# Nanobody design against a bacteriocin immunity protein

A largely helical protein surface that mixes exposed leucines with charged and amide side chains poses a chemical problem: a binder must cover the nonpolar patches without leaving buried polar groups unpaired. The target here, a bacteriocin immunity protein from Lactobacillaceae, presents such a surface to a nanobody. All structures and changes in binding described below are computed predictions, not measurements.

Target sequence: MSTQSQITQTQVLDAISRAALMLERQDAAQSGLQLLLNEFRRSLLQTSGQAATTVLYHGKIKSYLLQHPSNYPDSVAALSSLLDHFVAAQ

Starting nanobody: EVQLVESGGGLVQPGGSLRLSCAASGFTFRLHRMSWVRQAPGKGLEWIGRIFLDGDSDYNPSLKSLVTISRDNSKNTLYLQMNSLRAEDTATYYCAKAGVVLPRDDFDEDDFDYWGQGTTVTVSS

Co-folded model of the target and the binder:
Amino acid sequence: MSTQSQITQTQVLDAISRAALMLERQDAAQSGLQLLLNEFRRSLLQTSGQAATTVLYHGKIKSYLLQHPSNYPDSVAALSSLLDHFVAAQ
Amino acid sequence: EVQLVESGGGLVQPGGSLRLSCAASGFTFRLHRMSWVRQAPGKGLEWIGRIFLDGDSDYNPSLKSLVTISRDNSKNTLYLQMNSLRAEDTATYYCAKAGVVLPRDDFDEDDFDYWGQGTTVTVSS
């Protein structure tokens, strides 16, 4: 799992934070993503099972973005890409 | 219990430099984003900047040429380096720990669940 060992808890947490910082408060789709990102961060801080949690939330975020189109900031795409690479290495 | 203790404040001459420290305890420091905030006498809170877990930092654009934020995760310590200080930089300086709820913009004081007591910097001849 060499690729998995290179994507760390701190990298995922920072990517979540960067994605959330640019979300627009008055956009309904982006507000919903904020709630999901809060849940993801909270779960990562409370668990030793980082990999399983990250796989779960990758699926939730991917589904959310498909169902709720919006003009998301680039930091959301960066998070999605990081999670794609994490899951591909599992 | 979470504690944040700022130190390093004092009197400094215009044009001088100062490094502030924030000693953190009661939480896993390396897993939390940290910020510096200041409040000049009679003014509101002014966000200085934040530091991510990987050590990368974002700054208030009006201050970014004057300040550098760093962290030493092995010492649970946050730092603020300030250079070319001016009288308007006179303020109480606080470190703050980001809360569980992620912020939606650059600064909201409610985005921080713990604050230090502050350290006072006076820039005067």

Numbering is sequential along each chain and follows no antibody scheme. Mutations always refer to the binder.

## 1. G99S

With G99S, predicted affinity falls sharply. In the binder's CDR3, Gly99 makes a backbone hydrogen bond to target Arg41, whereas the serine variant cannot be placed reliably. This version of the loop may need glycine's flexibility. The starting design remains the incumbent.

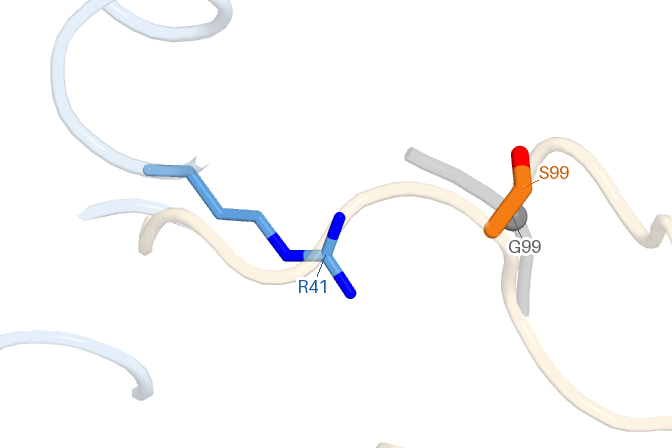
G99S laid onto the earlier pose near target Arg41, with the old residue gray, the new one orange and the target blue. Here and below, any dashes link polar atoms that lie close in one sampled model; the discussion ignores those that don't recur across predictions.

## 2. D54Q, A98Q, V101N

Together, D54Q, A98Q and V101N leave predicted affinity about level and are not retained. In CDR2, Gln54 gives up aspartate's salt bridge to target Arg18, but replaces a like-charge approach to target Asp14 with a hydrogen bond and contacts target Gln11. These effects may cancel. Binder positions 98 and 101 still only graze the target.

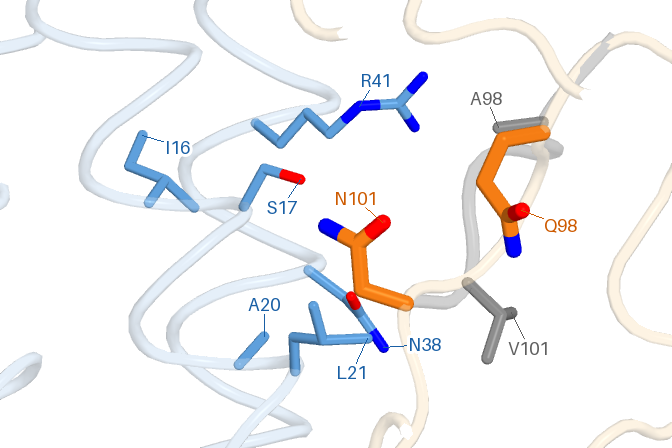
V101N and A98Q near target Ser17, Asn38 and Arg41, with the old binder laid onto the new pose.

## 3. L53A

L53A comes out far behind in the prediction. Binder Leu53 rests against target Thr10, Leu13 and Asp14, and trimming it leaves no dependable binding arrangement. Lost nonpolar contact is a plausible cost in this background.

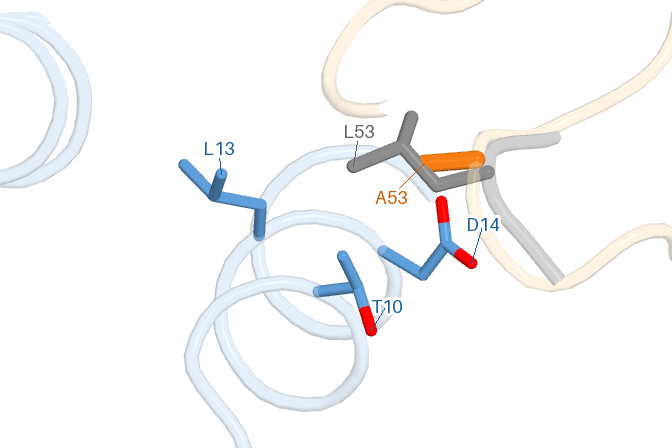
L53A laid onto the earlier pose beside target Thr10, Leu13 and Asp14.

## 4. L53A, R104S

Pairing L53A with R104S gives a design much less likely to bind, by the model. Binder Arg104 only brushes target Leu21 in the incumbent. Shortening it does not compensate for the missing leucine, and the complex is again uncertain.

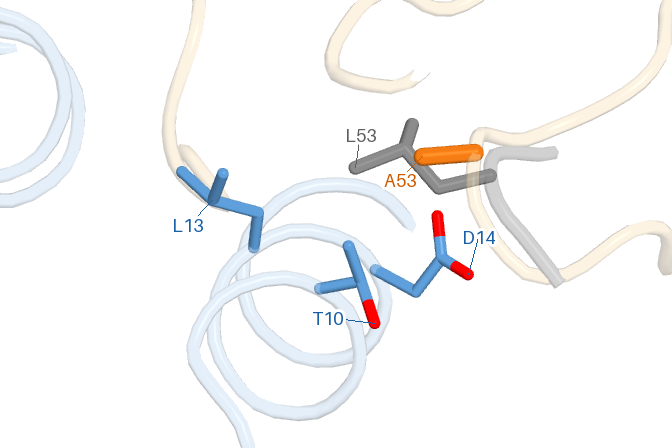
L53A of the double mutant, laid onto the earlier pose beside target Thr10, Leu13 and Asp14.

## 5. R33F, L53A, L102Q

The combination of R33F, L53A and L102Q comes out ahead in the prediction and becomes the incumbent. In CDR1, Phe33 lies against target Ser17 without arginine's hydrogen bond. Binder Ala53 keeps just its backbone bond to target Asp14, while Gln102 in CDR3 remains peripheral and neighbouring Val101 gains contact with target Arg41. Since L53A alone is unfavorable, R33F, L102Q or both presumably make alanine acceptable, but their contributions cannot be separated.

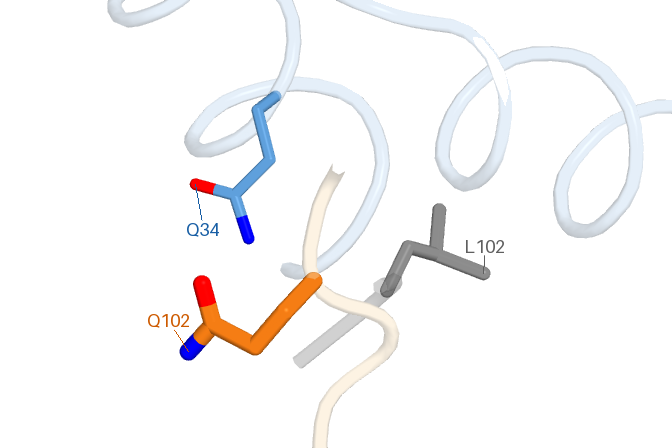
L102Q near target Gln34, with the old binder laid onto the new pose.

## 6. A98G

Predicted affinity falls steeply with A98G. Binder residue 98 keeps its backbone hydrogen bond to target Arg41, but binder Gly99 and Val101 lose their contacts with that arginine, and binder Arg104 loses its backbone bond to target Leu21. A new salt bridge from binder Asp111 to target Arg25 does not make up the difference. Two consecutive glycines may loosen CDR3.

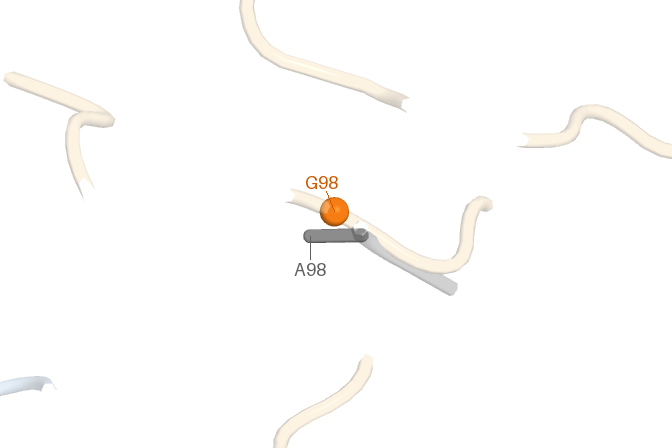
A98G, with no target residue close enough to be drawn.

## 7. F33H, R50L, F52S

F33H, R50L and F52S put the design far behind in the prediction. In the incumbent, these positions together cover target Asp14, Ser17, Arg18 and Leu21; the variant finds no convincing placement. Removing two phenyl rings probably strips useful packing, although no single mutation can be blamed.

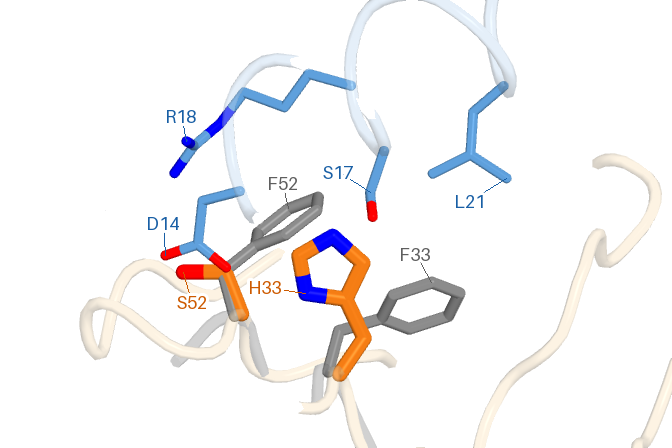
F52S and F33H laid onto the earlier pose against target Asp14, Ser17, Arg18 and Leu21.

## 8. A53P

By the model, A53P makes binding much less likely. The backbone of binder Ala53 hydrogen-bonds to target Asp14. Proline lacks an amide hydrogen and restricts backbone shape, either of which could explain why no reliable complex emerges.

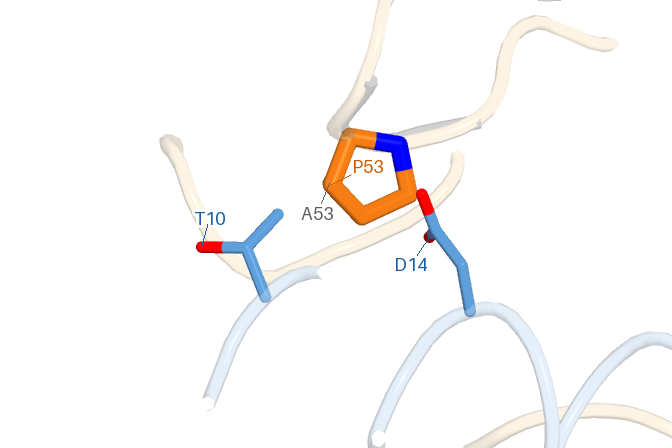
A53P laid onto the earlier pose near target Thr10 and Asp14.

## 9. F52H, D54T

With F52H and D54T, predicted affinity falls far below the incumbent's. Binder Phe52 spans target Asp14, Arg18 and Leu21, while binder Asp54 forms a salt bridge with that arginine. The variant has no well-defined placement, perhaps because a more polar ring and a lost charge disturb the same patch.

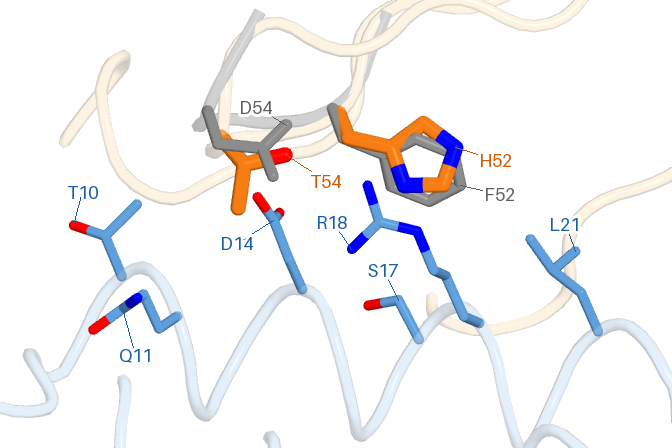
F52H and D54T laid onto the earlier pose near target Asp14, Arg18 and Leu21.

## 10. L31E, R104L

The design carrying L31E and R104L comes out far behind in the prediction. Binder Glu31 gains a hydrogen bond to target Gln9, but brings a charge against target Leu13 and Leu45, where shedding water is probably costly. Binder Leu104 contacts target Leu21 but loses the bond between their backbones. Either change could be responsible.

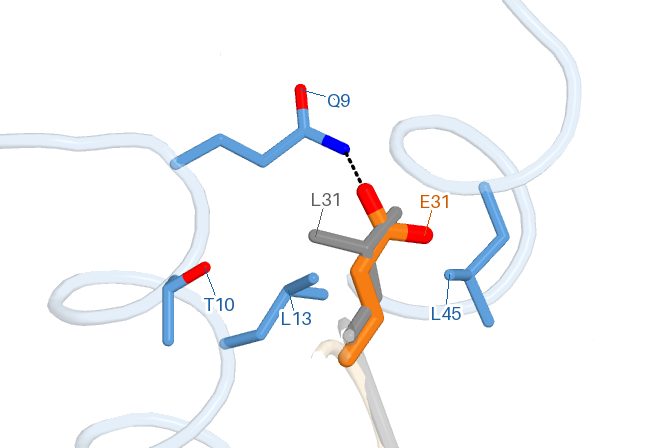
L31E among target Gln9, Thr10, Leu13 and Leu45.

## 11. D56Q, G99S

With D56Q and G99S, predicted affinity rises, and both enter the incumbent. At binder position 56, a salt bridge to target Arg18 becomes a neutral hydrogen bond, possibly easing the concentration of negative charge near target Asp14. Binder Ser99 preserves the backbone bond to target Arg41, and binder Asp111 gains a salt bridge to target Arg25. Serine's poor showing in design 1 therefore seems to depend on context, though its own contribution here is unresolved.

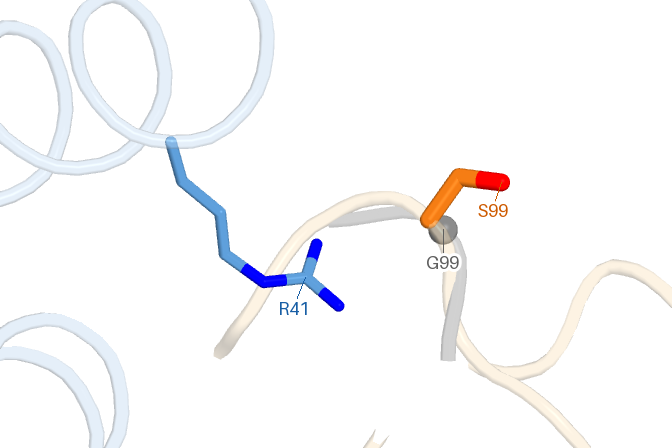
G99S beside target Arg41.

## 12. R104S

R104S makes the nanobody more likely to bind, by the model, and is carried forward. Binder Arg104 leans on target Leu21 and Met22. Serine surrenders that packing but keeps the backbone-to-backbone bond with Leu21 and adds a side-chain hydrogen bond to the same backbone. A small hydroxyl group appears to suit this helix end, a benefit not evident in design 4.

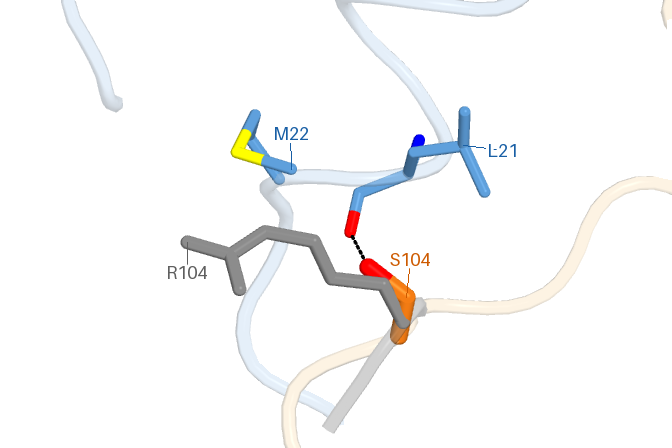
R104S beside target Leu21 and Met22.

## 13. Q102F

Q102F brings a large fall in predicted affinity. By this stage binder Gln102 hydrogen-bonds to target Gln34; phenylalanine cannot, and merely skims target Leu21, Arg25 and Gln34. Contacts also shift at binder positions 33, 52 and 53, suggesting a disturbance beyond CDR3.

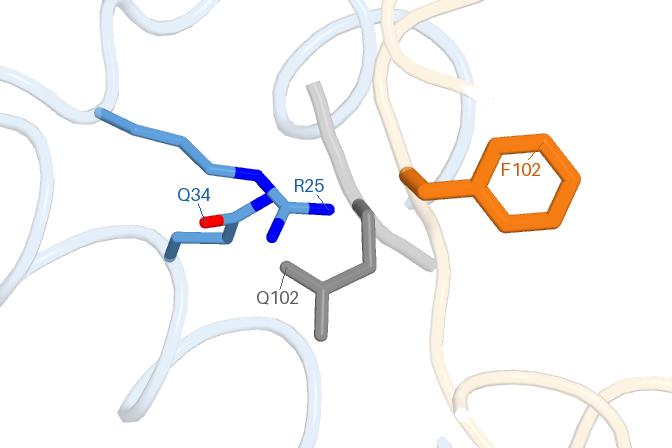
Q102F near target Arg25 and Gln34.

## 14. V101Y

V101Y lands far behind the incumbent in the prediction. Binder Val101 nestles against target Ala20, Leu21 and Arg41, with backbone bonds to target Gln34 and Asn38. Tyrosine adds hydrogen bonds to target Ser17 and Arg41 but loses the backbone bond to Asn38, while binder Val100 and Gln102 lose their own contacts. The larger ring probably displaces the loop.

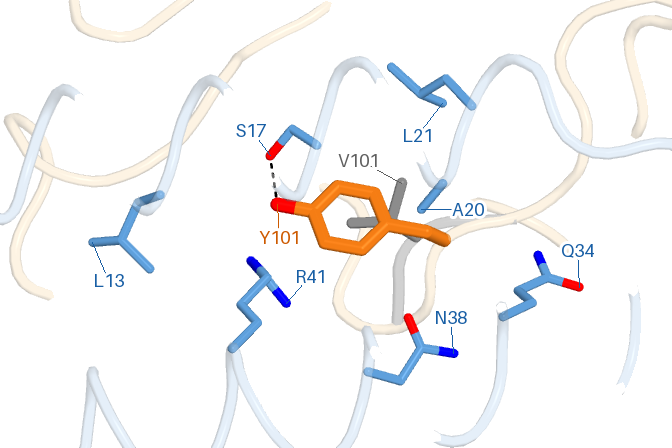
V101Y among target Ser17, Ala20, Leu21, Gln34, Asn38 and Arg41.

## 15. H32E, A53H, V100H

After H32E, A53H and V100H, the model finds binding much less likely. The original residues contact target Leu45, Thr10 and Asn38, respectively, and the variant cannot be positioned with confidence. Charge beside a leucine and added bulk are plausible but inseparable causes.

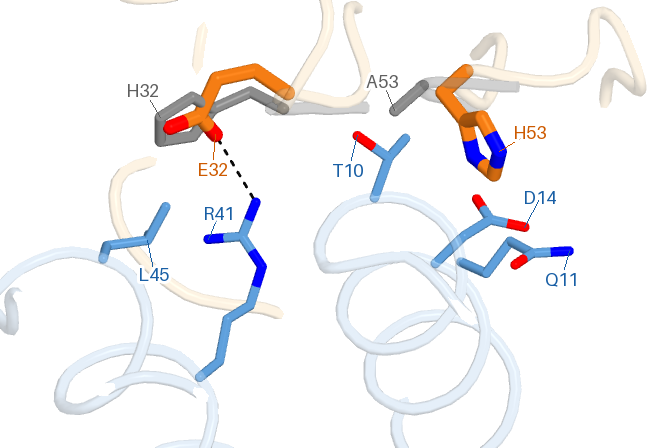
A53H and H32E laid onto the earlier pose near target Thr10, Asp14, Arg41 and Leu45.

## 16. L31F, A53V, P103E

Predicted affinity falls heavily with L31F, A53V and P103E. Binder Leu31 and Ala53 already meet the target closely, so enlargement may crowd them. Binder Pro103 sits against target Leu23 and Arg25, and glutamate may sacrifice both fit and rigidity. Without a trustworthy complex, the cause remains open.

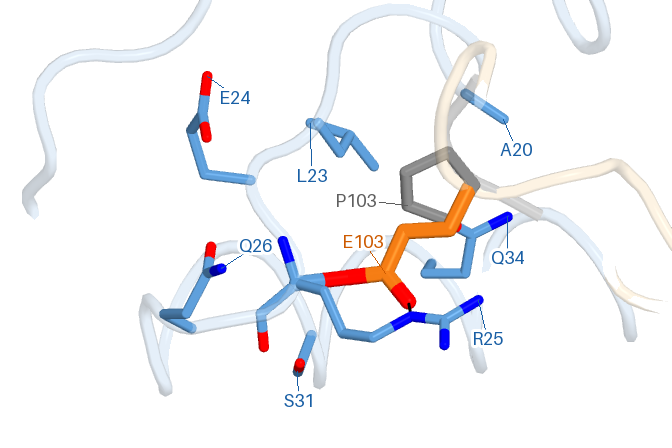
P103E laid onto the earlier pose near target Leu23, Glu24 and Arg25.

## What the predictions favor

The best design is design 12, which carries R33F, L53A, D56Q, G99S, L102Q and R104S and comes out far ahead of the start in the prediction.

Final nanobody: EVQLVESGGGLVQPGGSLRLSCAASGFTFRLHFMSWVRQAPGKGLEWIGRIFADGQSDYNPSLKSLVTISRDNSKNTLYLQMNSLRAEDTATYYCAKASVVQPSDDFDEDDFDYWGQGTTVTVSS

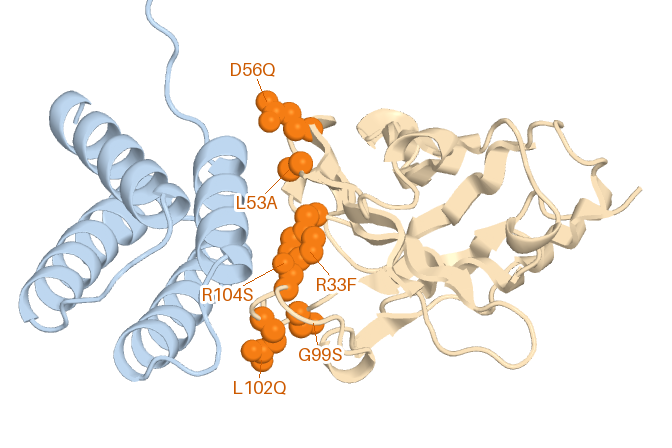
The final complex, with the target pale blue, the binder pale orange and side chains that differ from the start as orange spheres.

In CDR1 and CDR2, the predictions favor nonpolar cover for the helices: binder Leu31 against target Leu13 and Leu45, binder Phe33 over target Ser17, and binder Phe52 across target Asp14, Arg18 and Leu21. Binder position 53 should keep its backbone bond to target Asp14, with alanine acceptable only in a supporting background. Binder Asp54 and Gln56 supply polar partners for target Arg18.

In CDR3, they favor modest side chains that preserve backbone hydrogen bonds. Binder Ser99, Val101, Pro103 and Ser104 make such bonds along target Arg41, Asn38, Gln34, Arg25 and Leu21. Binder Gln102 offers an amide to target Gln34, and binder Asp105 and Asp111 pair with target Arg25.

The predictions disfavor proline at binder position 53, glycine at 98 and the aromatic replacements tried at 101 and 102. Less certainly, because the mutations come in groups, they disfavor acids at 31 and 32 and polar replacements at 52. Added contacts appear to be a poor trade when they disrupt the loop's existing hydrogen bonds.